Student: The target is the lipid/polyisoprenoid-binding YceI-like domain-containing protein from Mycobacteriaceae.

Target sequence: MASLSEFFSDPASAGTWTVLTDQSALTATSKSLWGVMPVKVRFTEFSGEGQVAAPQTVSGRLDIKTASLRTGIGKRDEHLRSADFFEAERFPDISVVVSGADAVDVDTVVLRAQVTVKGTTKPMELKTKVTPVGDGGMRLATKATINRQNFGVDGNMMGMITDNVTISGDLVFRRTG

Starting minibinder: LLDRVRKMSPEDKEKFKKYFLQQHLGLDADEPVNFLAVAEEDAEMGDDVGVSYVEILNILYNQ

Modelled complex:
Amino acid sequence: MASLSEFFSDPASAGTWTVLTDQSALTATSKSLWGVMPVKVRFTEFSGEGQVAAPQTVSGRLDIKTASLRTGIGKRDEHLRSADFFEAERFPDISVVVSGADAVDVDTVVLRAQVTVKGTTKPMELKTKVTPVGDGGMRLATKATINRQNFGVDGNMMGMITDNVTISGDLVFRRTG
Amino acid sequence: LLDRVRKMSPEDKEKFKKYFLQQHLGLDADEPVNFLAVAEEDAEMGDDVGVSYVEILNILYNQ
């Protein structure tokens, strides 16, 4: 693929694309200790698929298991799963539902998405770089900043944890149908 | 950061200490702290992070 224009015009691109979780990464990074200490959260269990059709029809869904979060410190992981943060027992899934895409460069789309975290849904535009990978796969890479207060993920001790969170997705998709 | 911790009330220092032990070291409030192990974590974080866990602990335990 030399461009997204060529990708969307190629009949081989149309169909169902499924995430290859083992080749993909989903992370969120916030800062603690009044902004000096990055804390990276990795989600290890997720699944997703998308539909691609000419001329530029894209839809899809990514579901992320909230309890799969890992930060490298078990007690911190337990706290993040609690009602102070994600409340994973009550809200077991984070979801991203894509309703459309707008190509904005040769290798970049903006995905129109509805993101649900802790039961709250917000629209997001996800600027996403699309790169071919081996065996007909496509790598989608996106990074965005969100305010965790907008989703009710509001735990904080003494004001140490910043509200802005950098989310990052690096997802490999392959056509499966 | 260090100056902010130094200026805390005794009550706030105890709250911060409990949080710091749990969230950044994975320890319960009553677990003994191995300062050598913490120094190894400081080294692994590198100079670019701009925070030393050992320095924070020295403030919290030396009153």
């Amino acid at each position: 693929m030399a461009s997204l224009s060529e990708f969307f015009s190629d009949p081989a691109s149309a169909g169902t694309w499924t995430v290859l979780t083992d080749q993909s990464a989903l992370t969120a990074t916030s800062k603690s200790l009044w902004g000096v200490m990055p804390v990276k959260v990795r989600f290890t269990e997720f699944s997703g698929e998308g539909q691609v059709a000419a001329p530029q029809t894209v839809s899809g869904r990514l579901d992320i298991k909230t309890a799969s979060l890992r930060t490298g410190i078990g007690k911190r992981d337990e706290h993040l799963r609690s009602a102070d943060f994600f409340e994973a027992e009550r809200f077991p899934d984070i979801s991203v539902v894509v309703s459309g895409a707008d190509a904005v460069d040769v290798d970049t789309v903006v995905l129109r998405a509805q993101v649900t975290v802790k039961g709250t849904t917000k629209p997001m535009e996800l600027k996403t770089k699309v790169t071919p990978v081996g065996d007909g796969g496509m790598r989608l890479a996106t990074k965005a900043t969100i305010n965790r207060q907008n989703f009710g993920v509001d735990g904080n001790m003494m004001g140490m944890i910043t509200d802005n969170v950098t989310i990052s997705g690096d997802l490999v998709f392959r056509r499966t149908g | 950061l260090l100056d902010r911790v130094r200026k805390m009330s005794p009550e706030d220092k105890e709250k911060f200490k409990k949080y710091f032990l749990q969230q950044h070291l994975g320890l319960d409030a009553d677990e003994p702290v191995n300062f050598l192990a913490v120094a190894e974590e400081d080294a692994e974080m590198g100079d670019d992070v701009g925070v030393s866990y050992v320095e924070i602990l020295n403030i919290l335990y030396n009153q």

Tutor: The structures and the changes in binding are all computed predictions, with none confirmed by measurement.

Student: Would F20N, G26N and V49Y together likely compromise the binder's hold on the target?

Tutor: Yes, the predicted hold is far weaker. Binder Phe20 originally rests against target Leu33, while the binder's loop residues Gly26 and Val49 only graze the surface. The variant cannot be placed reliably. Losing a hydrophobic contact to a polar asparagine may hurt, but the three effects cannot be separated.

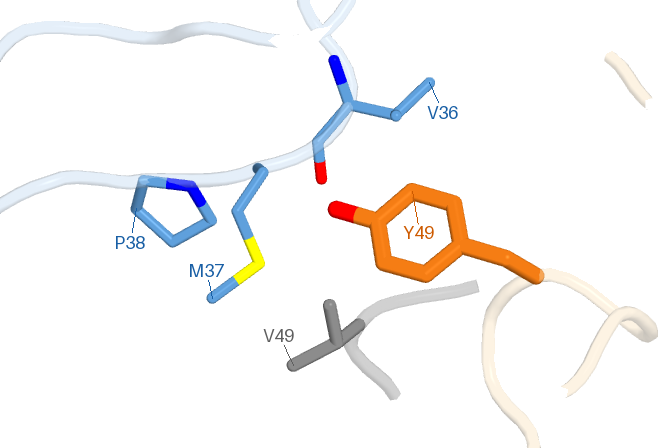
V49Y, overlaid on the earlier pose near target Val36, Met37 and Pro38, with the old side chain gray, the new one orange and target residues blue. Each close-up shows one of several predicted models, with close polar atoms joined by dashes; the text goes by what most predictions agree on, which may be fewer bonds.

Student: Y19W, Q23F and L27K: keep or toss, binding-wise?

Tutor: Either, as predicted binding hardly moves, so the parent sequence stays. Binder positions 19 and 23 give up hydrogen bonds to target Ser32 and His79, and both new rings reach target Ile161. Binder position 27 still only brushes target Lys75. Added nonpolar contact may offset the lost bonds.

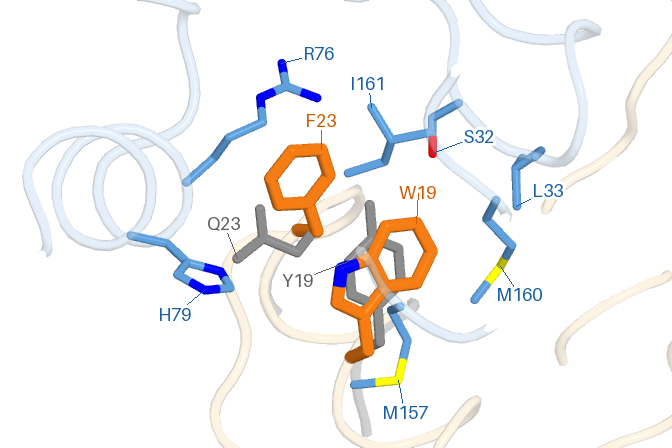
Q23F and Y19W among target Ser32, Arg76, His79, Met157 and Ile161.

Student: Would swapping the parent sequence for the N34D variant improve our hit?

Tutor: No, it is predicted to be a lateral change. This binder loop position has no lasting contact with the target as either residue, which may be why the added charge matters little.

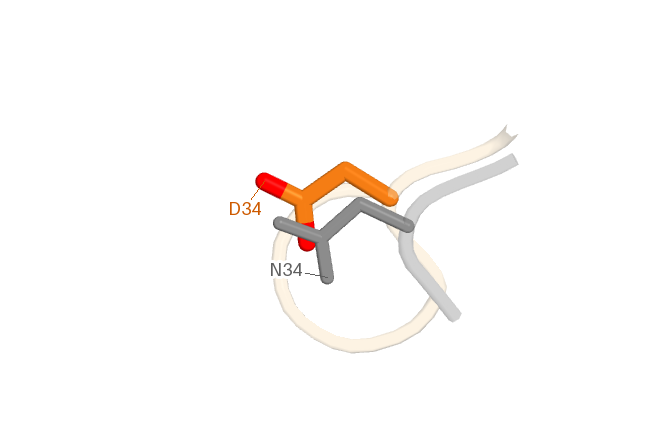
N34D, with no target residue close enough to draw.

Student: Rate F16M, M45D and I56L together as positive, negative or null for affinity.

Tutor: Negative, by prediction. In the parent sequence, Phe16 nestles among target Leu33, Trp34, Met158 and Met160, binder Met45 meets target Met37, and binder Ile56 skims target Leu33. The variant has no dependable pose. Removing the ring or putting a charge beside a methionine could each be costly.

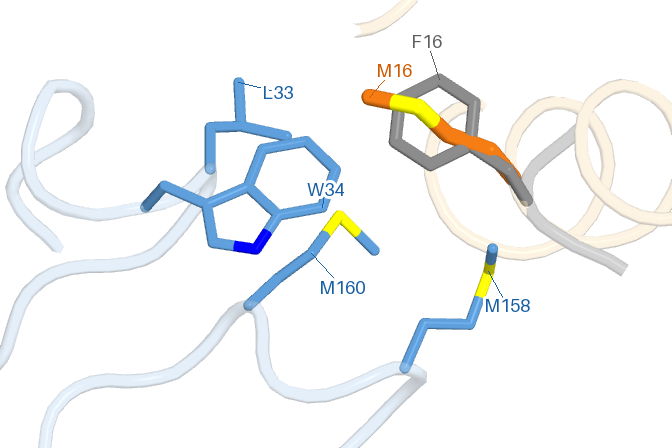
F16M beside target Leu33, Trp34, Met158 and Met160.

Student: Would Y19W alone bind the target weaker than the parent sequence, or stronger?

Tutor: Probably neither; they are modelled as roughly equal. Binder Trp19 retains target Met157 and Met160 and adds Ile161. The tyrosine's hydrogen bond to target Ser32 goes, but binder His24 forms one there, perhaps compensating.

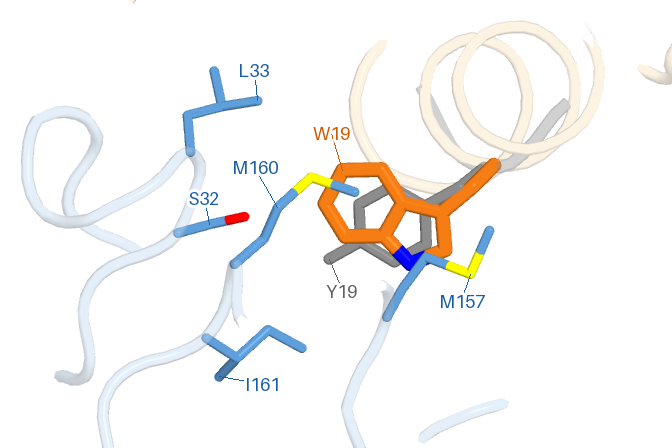
Y19W with target Ser32, Met157, Met160 and Ile161.

Student: Weaker or stronger: the binder with L1Y, D12I and E31W?

Tutor: Much weaker, in the prediction. Beforehand, binder Leu1 lies against target Leu33 and Trp34, binder Asp12 meets target Met158, and binder Glu31 hardly reaches target Lys75. With no trustworthy placement afterward, the contacts cannot say which substitution does the damage.

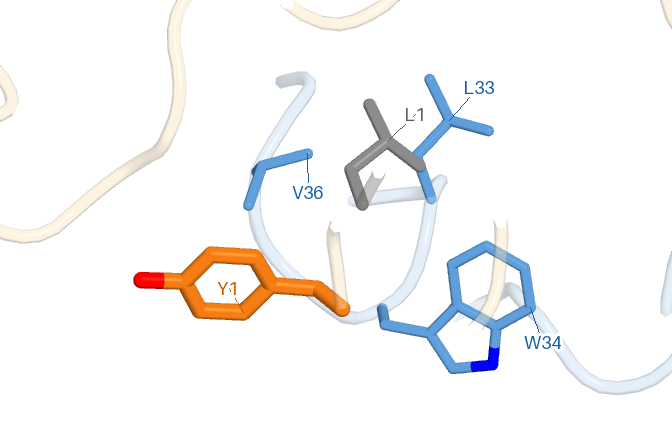
L1Y near target Leu33, Trp34 and Val36.

Student: Would L1V likely compromise the binder's hold?

Tutor: Unlikely; the computed hold stays about the same. Like leucine, valine at the binder's tip covers target Leu33 and Trp34, and it also meets Val36. A smaller aliphatic group seems sufficient, though it is not carried forward.

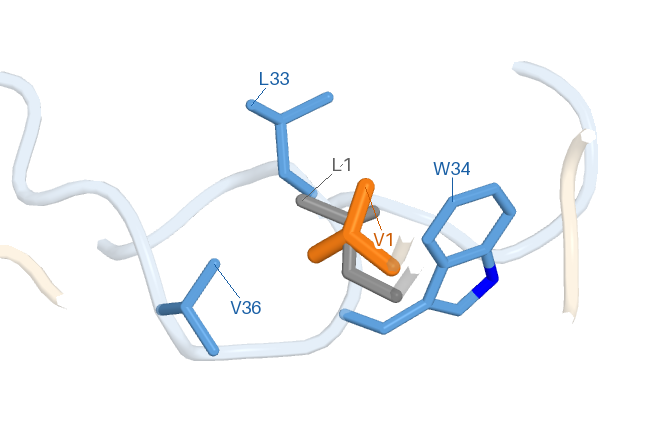
L1V near target Leu33, Trp34 and Val36.

Student: R4A: keep or toss?

Tutor: Toss; predicted binding worsens. Arg4, in the binder's first helix, leans on target Trp34, and alanine loses that contact. Arginine's long chain and flat, charged end suit an aromatic face, which a methyl group is probably too short to reach.

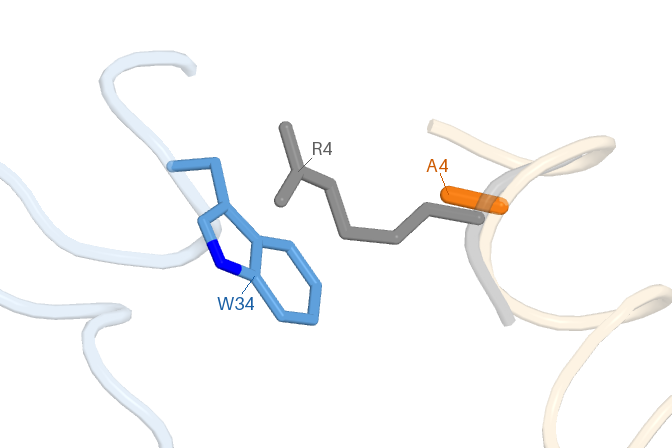
R4A beside target Trp34.

Student: Would trading the parent sequence for the Q23I variant improve our hit?

Tutor: No, the expected result is a sideways move. Binder Ile23 still contacts target Arg76 and His79 and keeps the backbone hydrogen bond to Arg76. It lacks glutamine's hydrogen bond to His79, suggesting that this bond is replaceable.

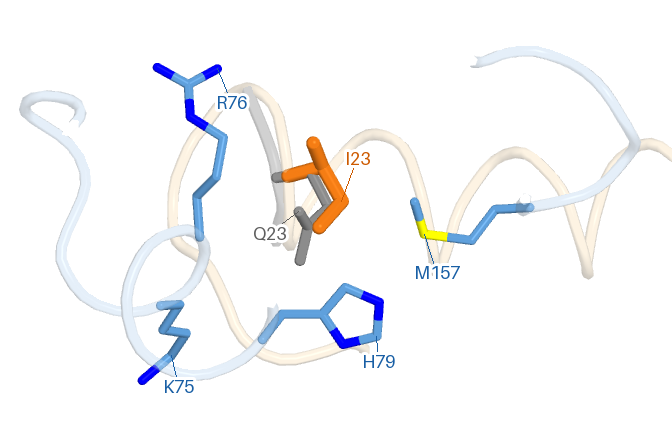
Q23I with target Lys75, Arg76, His79 and Met157.

Student: Is G26D positive, negative or null for affinity?

Tutor: Positive, by prediction, and this variant becomes the parent sequence. Gly26, in a binder loop, scarcely meets target Ile73 and Lys75. Aspartate settles against both and hydrogen-bonds to the Lys75 backbone, plausibly anchoring the loop in a positively charged neighborhood. Binder Gln23 also shifts its packing from target His79 to Met157.

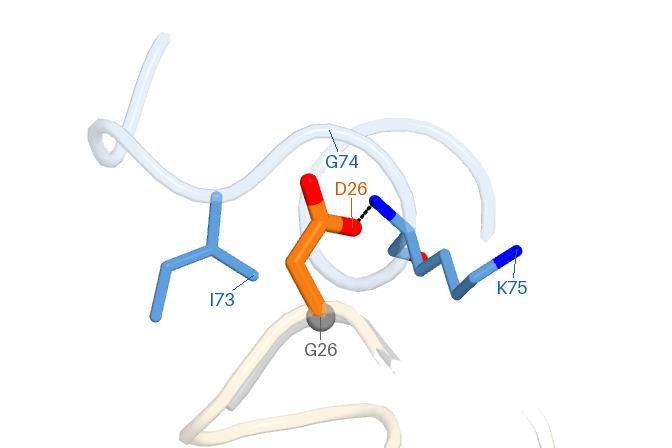
G26D beside target Ile73, Gly74 and Lys75.

Student: Would the F16Y variant bind weaker than this parent sequence, or stronger?

Tutor: It is predicted to bind far more weakly. Binder Tyr16 touches the same target residues as phenylalanine, Leu33, Trp34, Met158 and Met160, and binder His24 even gains a hydrogen bond to target Ser32, so the contacts do not explain the drop. One possibility is that the hydroxyl is costly to bury in such an oily patch.

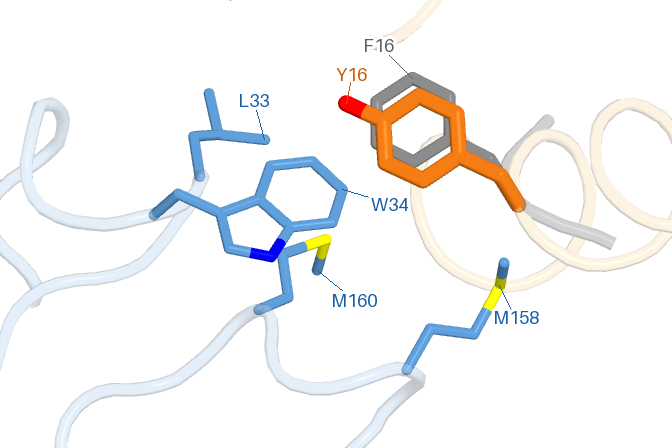
F16Y among target Leu33, Trp34, Met158 and Met160.

Student: Weaker or stronger: the binder with H24F?

Tutor: Stronger, as modelled, so Phe24 joins Asp26 in the parent sequence. It preserves histidine's contacts with target Leu33 and Met37 and adds packing against Ser32. A less polar ring probably suits the leucine and methionine better.

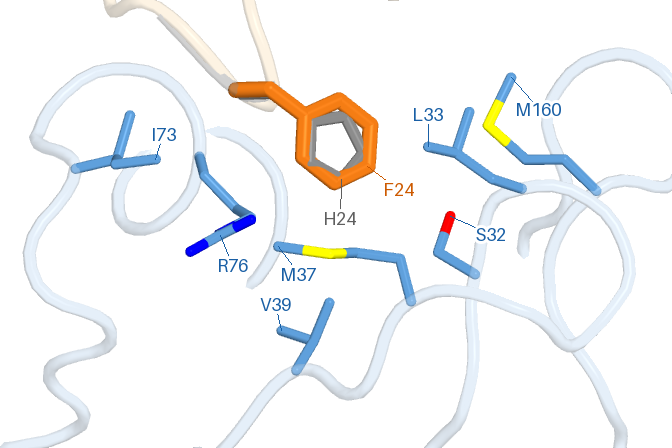
H24F with target Ser32, Leu33, Met37 and their neighbors.

Student: Would D26G now be likely to compromise the hold?

Tutor: Yes, the predicted hold loosens, and binder Asp26 stays. Returning to glycine removes the hydrogen bond to the target's Lys75 backbone and most contact with Ile73 and Lys75, while binder Gln23 loses target Met157. The aspartate appears to remain useful alongside binder Phe24.

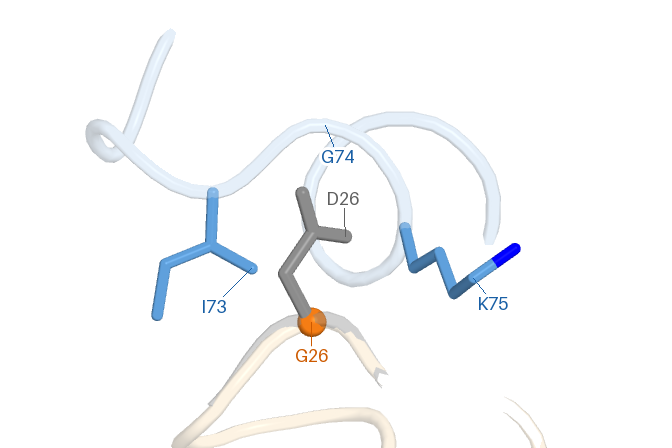
D26G beside target Ile73, Gly74 and Lys75.

Student: Y19W, Q23F and D26G in one step: keep or toss?

Tutor: Toss; binding is expected to worsen. Binder Trp19 exchanges target Met158 for His79, binder Phe23 lies against that histidine instead of hydrogen-bonding to it, and binder Gly26 again gives up the backbone bond to target Lys75. D26G is unfavorable alone, and the two new rings apparently fail to rescue it.

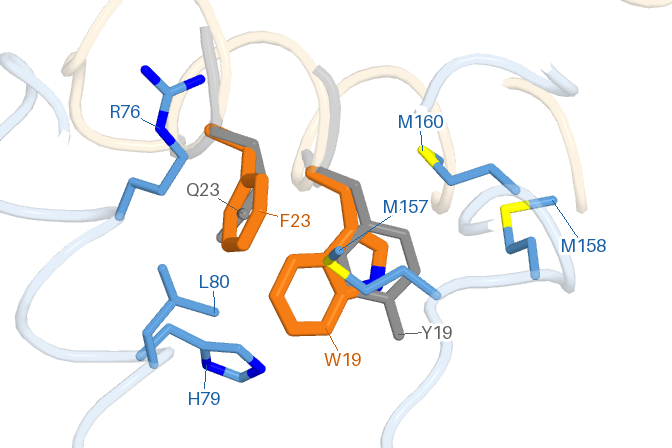
Q23F and Y19W near target Arg76, His79, Met157 and Met158.

Student: Would replacing the parent sequence with the D12E variant improve our hit?

Tutor: No, predicted binding is about level, so the parent sequence stands. Either acid at this position in the binder's second helix contacts target Met158, and the extra methylene finds no new partner.

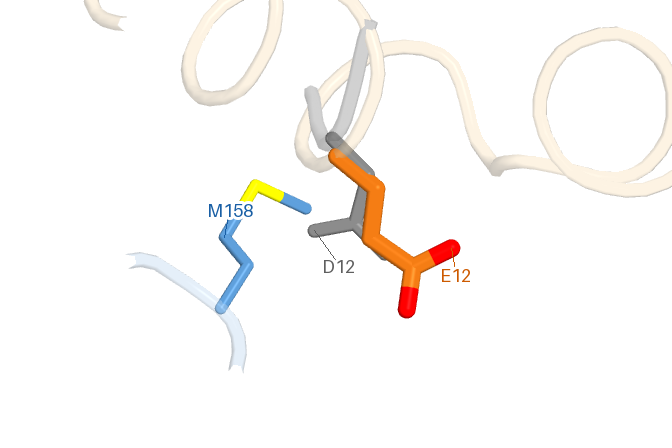
D12E beside target Met158.

Student: Rate I56V as positive, negative or null for affinity.

Tutor: Null, by prediction, and Ile56 remains in the binder's fourth helix. Neither side chain engages the target consistently, so trimming a methyl group probably leaves the interface undisturbed.

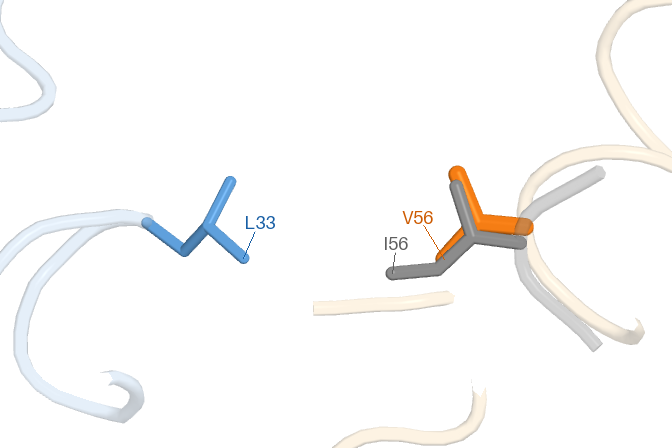
I56V near target Leu33.

Student: Would a variant with D12E, Q23W and N34D bind weaker than the parent sequence, or stronger?

Tutor: Stronger, the prediction says, and all three are carried forward. Binder Trp23 keeps glutamine's backbone hydrogen bond to target Arg76 and its hydrogen bond to His79, while extending its packing beyond target Arg76 and Met157 to Val39, Leu80, Phe85 and Ile161. An indole offers both a broad nonpolar face and an NH donor. Nearby, binder Gln22 gains contact with target His79, and binder Asp28 with target Lys75.

Binder Glu12 still meets target Met158, and binder Asp34 stays off the interface. Those two substitutions are each neutral in earlier steps, which points toward the tryptophan, but Q23W is never tried alone, so the gain belongs to the set.

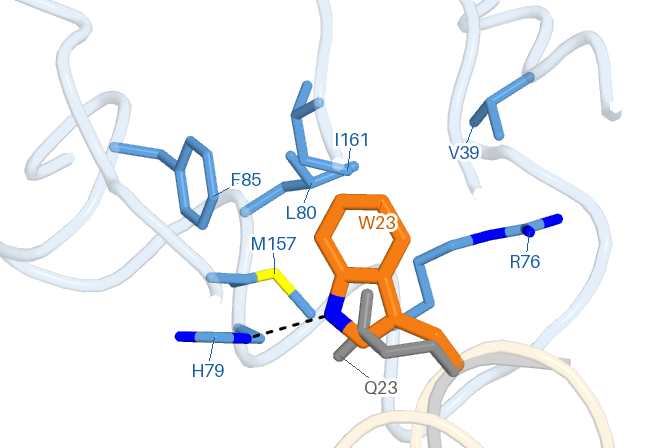
Q23W among target Val39, Arg76, His79, Leu80, Phe85, Met157 and Ile161.

Student: Weaker or stronger: the binder with Q22A, W23F and D26G?

Tutor: Far weaker, as computed. Binder Gln22 rests on target Lys75 and His79, whereas alanine hardly reaches the surface. Binder Phe23 lies along target Lys75, Arg76 and His79, without tryptophan's hydrophobic partners or its His79 hydrogen bond. Binder Gly26 loses its anchor, and binder Asp28 stops packing against target Lys75. The losses probably add up, though their shares are unknown.

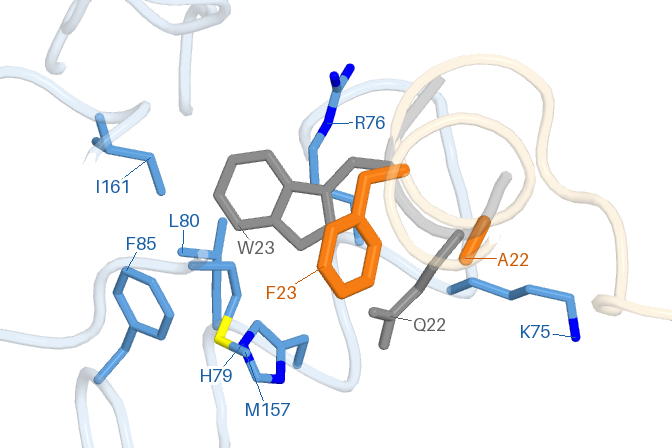
W23F and Q22A with target Lys75, Arg76, His79, Leu80 and Phe85.

Student: Would M8V likely compromise the binder's hold?

Tutor: Yes, the hold is predicted to weaken, so Met8 stays. From a binder loop it spans target Trp34 and Met158, while the shorter, branched valine reaches only Trp34. Binder Tyr19 shifts from target Met158 toward Ser32 and Ile161, and binder Gln22 and Trp23 lose target His79 and Met157, respectively. Methionine's reach may help seat the neighboring helix.

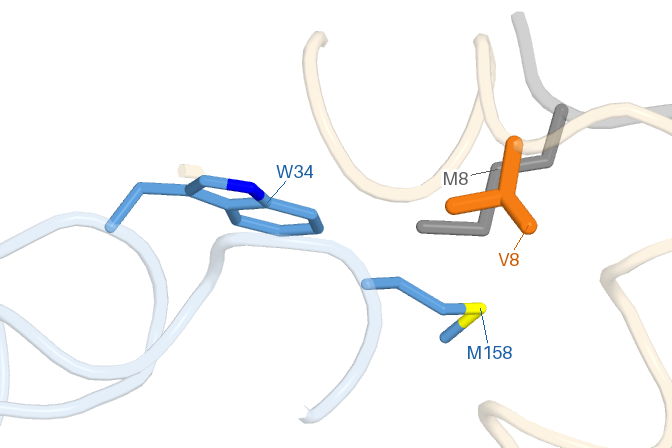
M8V beside target Trp34 and Met158.

Student: Which design comes out best overall?

Tutor: The one carrying D12E, Q23W, H24F, G26D and N34D. It is predicted to bind far better than the start, with a confidently modelled interface.

Its sequence is: LLDRVRKMSPEEKEKFKKYFLQWFLDLDADEPVDFLAVAEEDAEMGDDVGVSYVEILNILYNQ

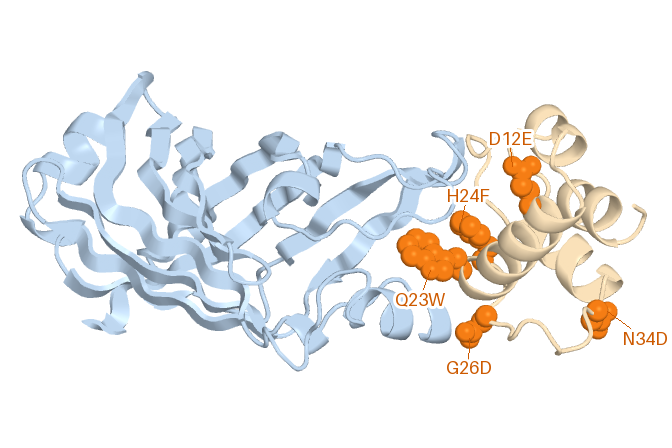
The whole final complex, with the target pale blue, the binder pale orange and side chains that differ from the start as orange spheres.

Student: What does this target want from a binder?

Tutor: The predictions favor aromatic side chains along the binder's second helix, each matched to its surroundings. They prefer phenylalanine at 16 against target Leu33, Trp34, Met158 and Met160, and phenylalanine at 24 against target Leu33 and Met37. At binder position 23, the best design has tryptophan, which reaches toward target Leu80 and Phe85 while hydrogen-bonding to His79. Binder position 19 accepts tyrosine or tryptophan, at least in the starting design.

Around that core, they favor long side chains at binder Arg4 and Met8 to cover target Trp34, and aspartate at binder position 26 to bond with the target's Lys75 backbone. In the final model, binder Gln22 also rests on that lysine and binder Asp28 forms a salt bridge with it.

Conservative substitutions at binder positions 1, 12, 34 and 56 make little predicted difference alone. What the predictions advise against is shortening binder Arg4 or Met8, leaving glycine at 26 and, especially, adding a hydroxyl to the ring at 16.